User: The target is the ArnR1-like winged helix-turn-helix domain-containing protein from Listeria fleischmannii.

Target sequence: MNETNKQCAYQLLMYLDKGSKITISNSKIPRVLNLYPYEAIKSILTTFVHYKFVLESFSTNEASTYYLTKRGNQLINKLNR

Starting nanobody: QVQLVQSGGGLVQAGGSLRLSCAASVRLSDITVMGWYRQAPGKQRELVADIYDDGGTRYADSGKGRFTISRDNAKNTVYLQMNRLKPEDTAVYYCHALGVRYSFELAWGQGTQVTVSS

Co-folded model of the target and the binder:
Amino acid sequence: MNETNKQCAYQLLMYLDKGSKITISNSKIPRVLNLYPYEAIKSILTTFVHYKFVLESFSTNEASTYYLTKRGNQLINKLNR
Amino acid sequence: QVQLVQSGGGLVQAGGSLRLSCAASVRLSDITVMGWYRQAPGKQRELVADIYDDGGTRYADSGKGRFTISRDNAKNTVYLQMNRLKPEDTAVYYCHALGVRYSFELAWGQGTQVTVSS
Repeated sequence: MNETNKQCAYQLLMYLDKGSKITISNSKIPRVLNLYPYEAIKSILTTFVHYKFVLESFSTNEASTYYLTKRGNQLINKLNR
Repeated sequence: QVQLVQSGGGLVQAGGSLRLSCAASVRLSDITVMGWYRQAPGKQRELVADIYDDGGTRYADSGKGRFTISRDNAKNTVYLQMNRLKPEDTAVYYCHALGVRYSFELAWGQGTQVTVSS
């Protein structure tokens, strides 16, 4: 993951820490993340789902919603120290 | 990029045991999750077991109760003890690692063949 993708992942985690969830589609990216390509954000979220840092509890062909888990919160706490 | 070097594996008869090892090029405390996937011919790669930096573990149902994942921080190595092996466990086993500090890229080992004969 390059430096930009590392910053994207960090900003994504901070967004999830604040609101506990994110809803995202190719056409609707939260403002704090809109500097990053949708594909990069989606790739990070897919990895987070697989490792149980977030849950995908609602999905359509246009948008997906991801919720922060307890394990994801523990990850965020370690990054913030 | 984290490099993962696998060892162990091979041919064993059903009911036997094998221990897989995966050594990381960095300290294990710098890795968020480490463990194994496997891929049998004609099937998708699937999780076998992994261990988080907090000690939490996940086991796939197929190996639950027979497989144990563990860490040796001094050797930067994670182990998968596989007991009571079945022919259905025959696959290439791949070590993986995620989350070296702020990097969420997956790192993969080279793969090791496990063959369980009846």

Advisor: All structures and outcomes here are predicted by a model, and none has been checked by experiment.

User: Numbering each chain sequentially, the binder's Asp54 in CDR2 forms a salt bridge with target Arg71. What does D54Q do?

Advisor: The mutant ranks worse than the starting design, which remains the running best. No reliable binding pose emerges. Glutamine can hydrogen-bond but is neutral, so Arg71 probably needs a charged partner.

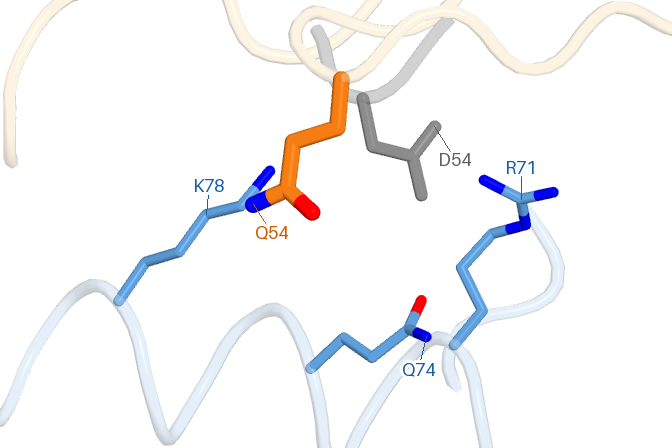
D54Q overlaid on the earlier pose near Arg71, Gln74 and Lys78, with the old side chain gray, the new one orange and target residues blue. Throughout, dashed lines are the polar contacts of just the one model drawn; some don't hold up in repeat predictions, and the text doesn't count them.

User: Arg58 in CDR2 hydrogen-bonds to the backbone of target His50. How does R58M fare?

Advisor: It ranks worse and is dropped. The model cannot place this binder with confidence, perhaps because methionine's side chain cannot donate that hydrogen bond.

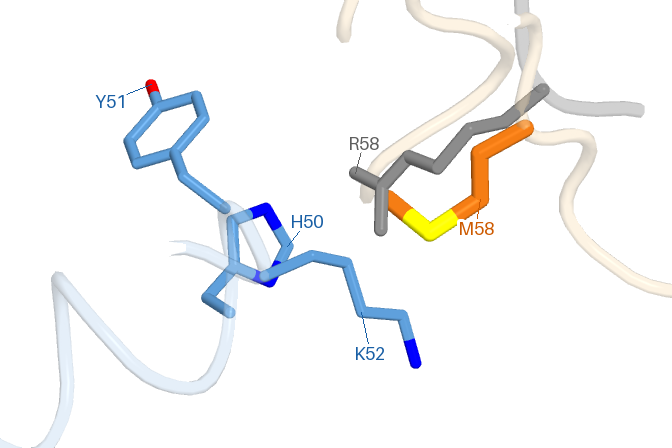
R58M beside target His50, Tyr51 and Lys52.

User: What about L98V in CDR3, where leucine rests against target Tyr51 and Phe53?

Advisor: This mutant ranks far better and becomes the running best. Val98 keeps both aromatic partners while other contacts shift: binder Thr32 gains target Leu75, binder Tyr102 trades target Leu79 for Arg81, and binder Phe104 trades target Leu13 for Met1. The shorter side chain may let the loops settle more comfortably.

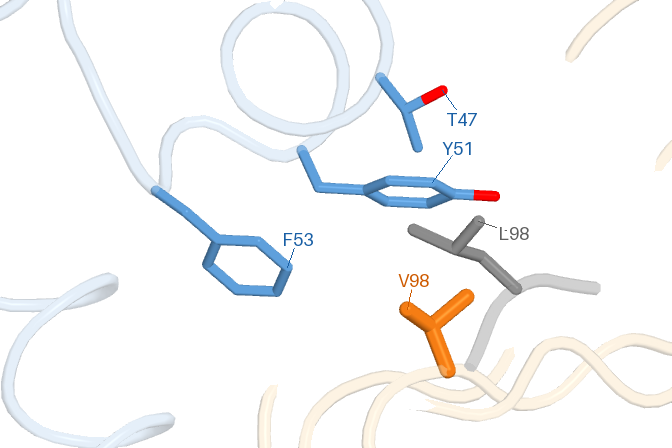
L98V with target Thr47, Tyr51 and Phe53.

User: His96 in CDR3 both hydrogen-bonds to target Tyr51 and packs against it. What happens with H96R?

Advisor: It ranks far worse, so histidine stays. The complex has no dependable arrangement. Long, charged arginine probably cannot reproduce the compact ring's combination of bonding and packing.

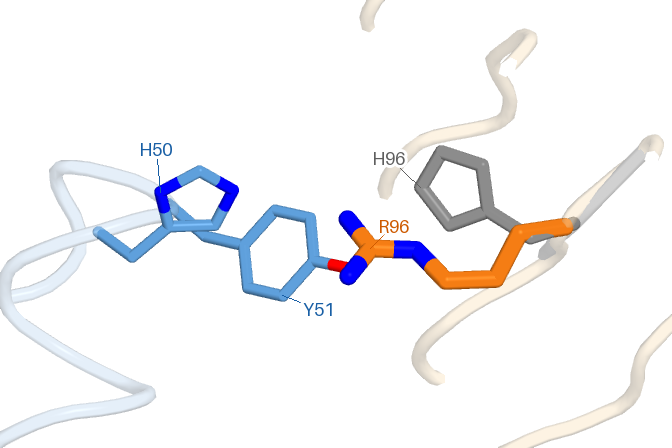
H96R overlaid on the earlier pose, with target His50 and Tyr51.

User: Thr32 in CDR1 touches target Phe53, Leu75 and Lys78. And T32V?

Advisor: Ranking far better, it joins Val98 in the running best. Val32 contacts target Phe53 and Leu75, and swapping a hydroxyl for a methyl likely suits that nonpolar patch. Target Arg81 loses binder Tyr102 but gains a salt bridge with binder Asp30 and a backbone hydrogen bond with Ser29. The binder's Tyr37 also gains packing against target His50.

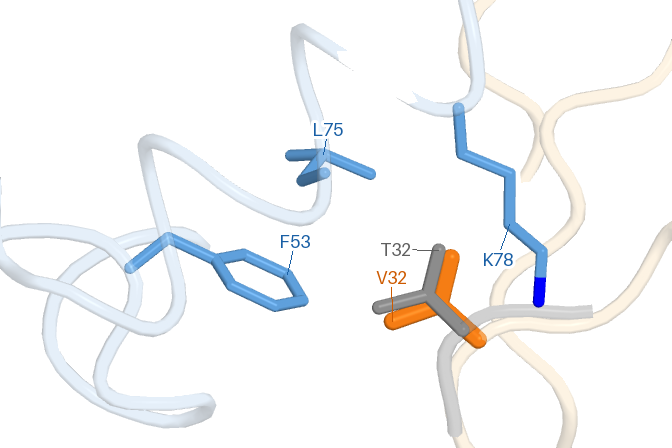
T32V among target Phe53, Leu75 and Lys78.

User: Tyr52 in CDR2 hydrogen-bonds to the backbone of target Tyr51 and lies against Arg71. How does Y52W compare?

Advisor: It ranks worse, and tyrosine is kept. Tryptophan touches both target residues but lacks the backbone hydrogen bond, suggesting that a larger ring cannot make up for the hydroxyl.

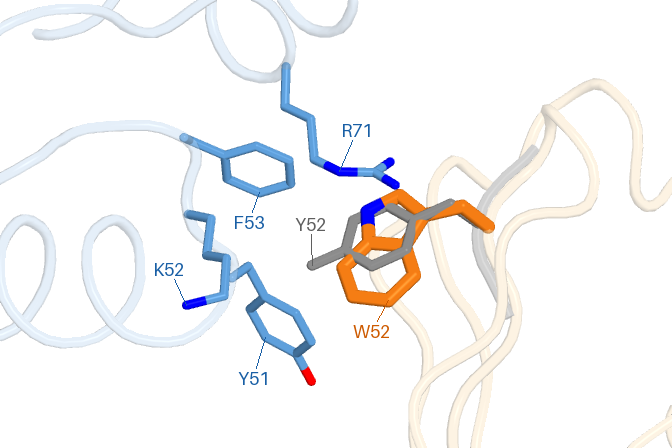
Y52W with target Tyr51, Lys52, Phe53 and Arg71.

User: Glu105 in CDR3 leans on target Lys6. What comes of E105W?

Advisor: The ranking is about the same, and the running best stands. Trp105 finds no consistent partner, while binder Ser29 and Asp30 lose target Arg81, and binder Leu106 loses target Thr47. The contacts do not explain why these losses cost so little.

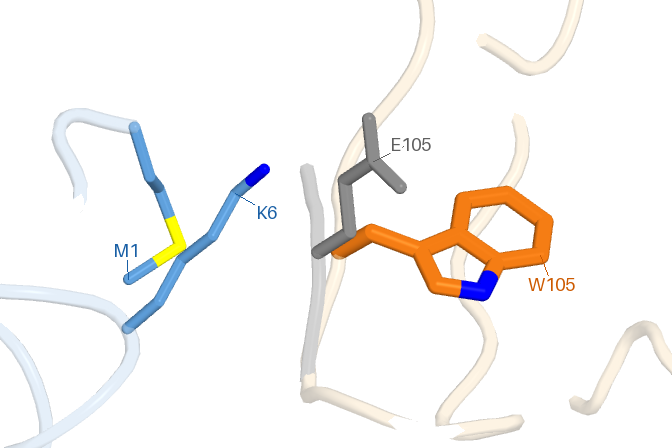
E105W near target Met1 and Lys6.

User: Besides bonding to target His50, binder Arg58 sits near the target's similarly charged Lys52. What does R58S do?

Advisor: The mutant ranks far worse and is discarded. Its pose is uncertain. Serine and methionine both remove the like charge, yet both lose ground, so arginine's long reach to a backbone hydrogen bond seems to outweigh any repulsion.

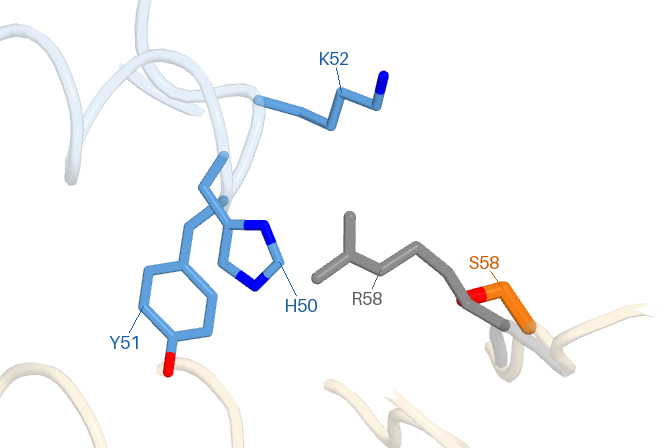
R58S overlaid on the earlier pose, with target His50, Tyr51 and Lys52.

User: Phe104 in CDR3 nestles among target Met1, Ala9, Leu13, Phe48 and Leu75. How about F104A?

Advisor: That ranks far worse, so phenylalanine remains. Alanine reaches only target Leu75, probably leaving a hydrophobic pocket unfilled. New contacts elsewhere, including a salt bridge from binder Glu105 to target Lys6, do not compensate.

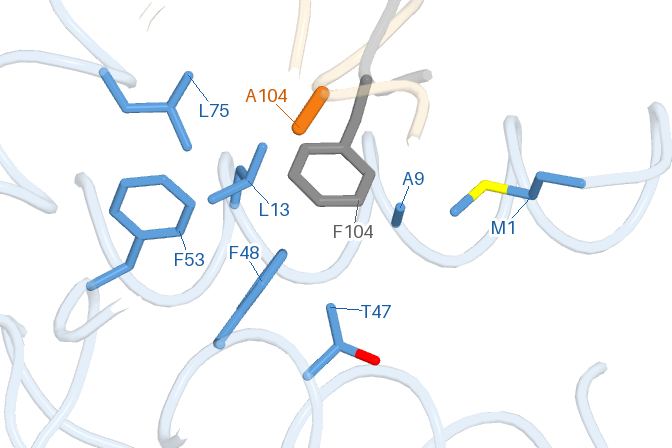
F104A with target Met1, Ala9, Leu13, Thr47, Phe48, Phe53 and Leu75.

User: Binder Val32 sits against target Phe53 and Leu75. Where does V32L land?

Advisor: It ranks worse than the running best, which keeps valine. Leucine holds both contacts and adds target Lys78, while binder Glu105 loses target Lys6. Taken with the threonine result, this suggests a site suited to something both small and nonpolar.

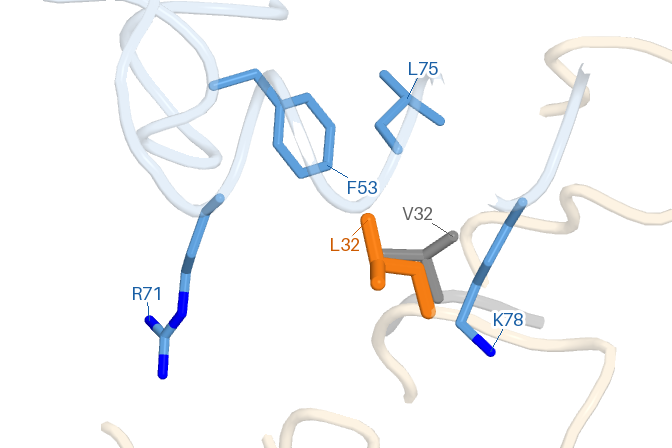
V32L beside target Phe53, Arg71, Leu75 and Lys78.

User: Val100 in CDR3 contacts target Leu75, Lys78 and Leu79. What follows from V100W?

Advisor: The mutant ranks worse and is set aside. Tryptophan only grazes target Lys78 and Leu79, and the binder's CDR1 links to target Arg81 disappear. The ring is probably too bulky to lie snugly along this helix.

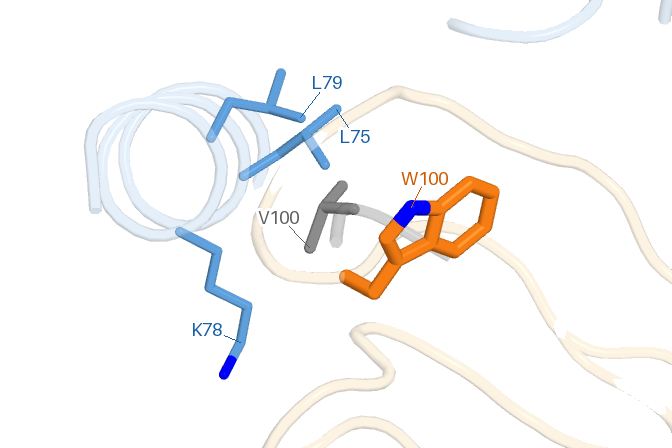
V100W with target Leu75, Lys78 and Leu79.

User: Asp30 in CDR1 makes a salt bridge with target Arg81. What about D30Q?

Advisor: Glutamine ranks worse, so aspartate stays. Gln30 has no lasting target contact, and binder Ser29, Glu105 and Leu106 lose target Arg81, Lys6 and Thr47, respectively. The charge pair may anchor this edge of the interface.

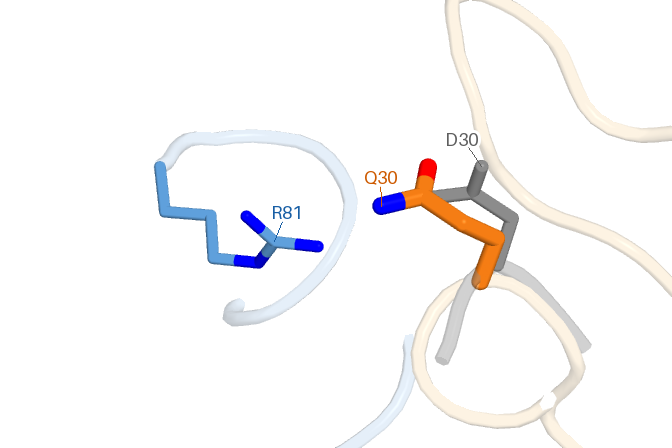
D30Q near target Arg81.

User: Binder Val98 meets target Tyr51 and Phe53. How does V98T turn out?

Advisor: It ranks far worse, and valine is retained. Thr98 keeps target Tyr51 but loses Phe53. Binder Tyr52 and Tyr102 gain packing, but the CDR1 links to target Arg81 go, as does binder Tyr37's hydrogen bond to target Tyr51. Threonine is nearly valine's shape, so the likely problem is a hydroxyl in a nonpolar site.

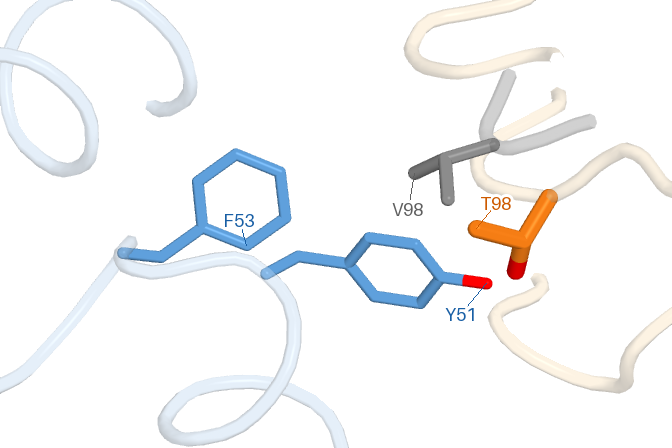
V98T beside target Tyr51 and Phe53.

User: And Y52R, replacing the binder tyrosine that touches target Arg71 and bonds to the backbone of Tyr51?

Advisor: This one ranks far worse and is not kept. No convincing pose is predicted. Like tryptophan, arginine lacks the hydroxyl, and its positive charge may also repel target Arg71.

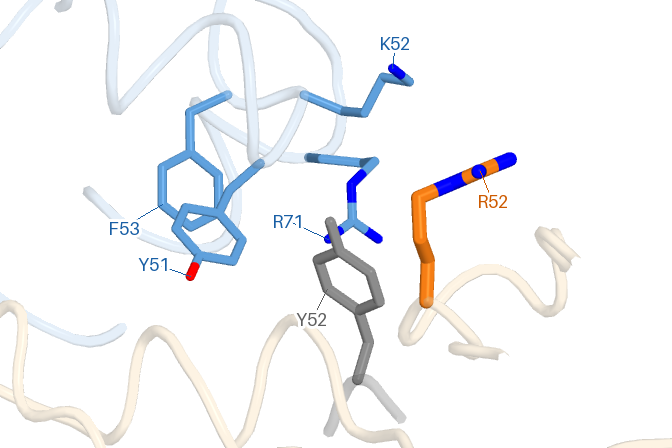
Y52R with target Tyr51, Lys52, Phe53 and Arg71.

User: Leu106 in CDR3 touches target Met1 and Thr47. What is the effect of L106F?

Advisor: It ranks worse, leaving leucine in place. Phenylalanine keeps both partners and adds target Tyr51, but binder Ser29, Tyr37 and Val100 lose contacts with target Arg81, His50 and Leu75, respectively. The ring may nudge the rest of the interface out of position.

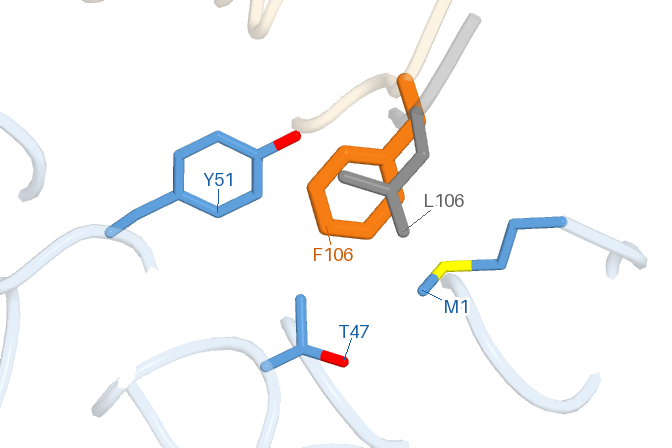
L106F among target Met1, Thr47 and Tyr51.

User: Gly56 in CDR2 only brushes target Arg71. How does G56V do?

Advisor: The mutant ranks better and becomes the running best. Valine also makes only glancing contact with target Arg71, so the contacts do not explain the gain. It might stiffen the loop, since glycine is unusually flexible.

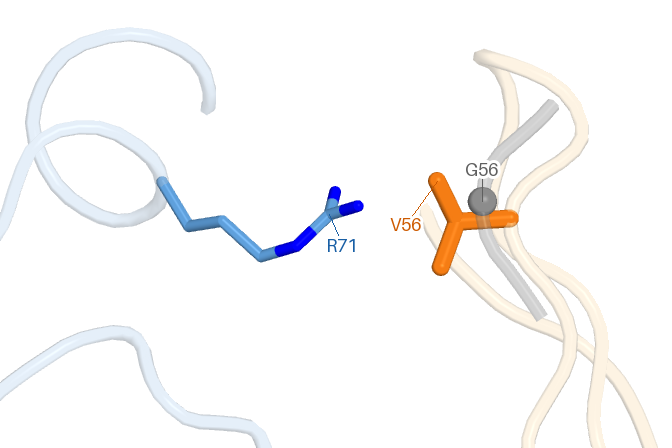
G56V near target Arg71.

User: What does F104E do to the binder phenylalanine surrounded by target Met1, Ala9, Leu13, Phe48 and Leu75?

Advisor: It ranks far worse, and the running best is unchanged. The binder has no trustworthy placement. Burying a charge is costly, and, as with alanine, the pocket probably misses its large hydrophobic occupant.

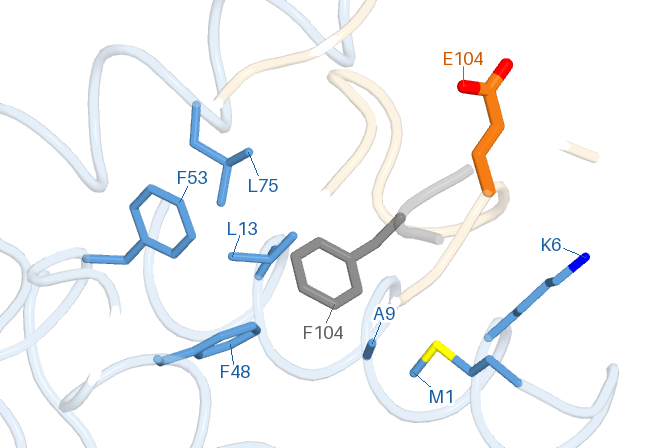
F104E overlaid on the earlier pose, with target Met1, Lys6, Ala9, Leu13, Phe48, Phe53 and Leu75.

User: Which design is best overall?

Advisor: The one carrying T32V, G56V and L98V. It ranks far better than the start and has a confidently predicted interface.

Final sequence: QVQLVQSGGGLVQAGGSLRLSCAASVRLSDIVVMGWYRQAPGKQRELVADIYDDGVTRYADSGKGRFTISRDNAKNTVYLQMNRLKPEDTAVYYCHAVGVRYSFELAWGQGTQVTVSS

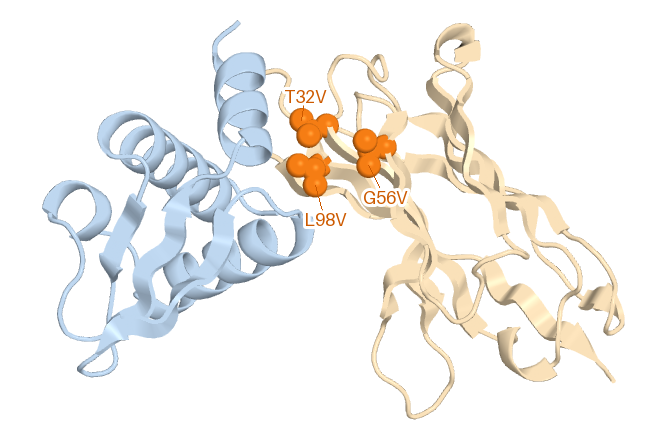
The whole final complex, with the target pale blue, the binder pale orange and the mutated side chains as orange spheres.

User: What does this target want from a binder?

Advisor: The predictions favor a closely fitted hydrophobic core. The binder's large Phe104 fills the pocket around target Leu13 and Phe48, while compact valines at binder positions 32, 98 and 100 cover target Tyr51, Phe53, Leu75 and Leu79. Leucine is preferred to phenylalanine at binder position 106, and valine to glycine at 56.

Around that core, they favor specific polar partners. Binder Asp30 and Asp54 pair with target Arg81 and Arg71, and binder Tyr52, Arg58 and His96 hydrogen-bond to the target's His50 and Tyr51 segment.

They disfavor neutralizing those aspartates, replacing those hydrogen-bonding residues, shrinking or charging binder position 104, placing a hydroxyl at 32 or 98, and adding bulk at 32, 98, 100 or 106, even when the larger side chain touches more of the target.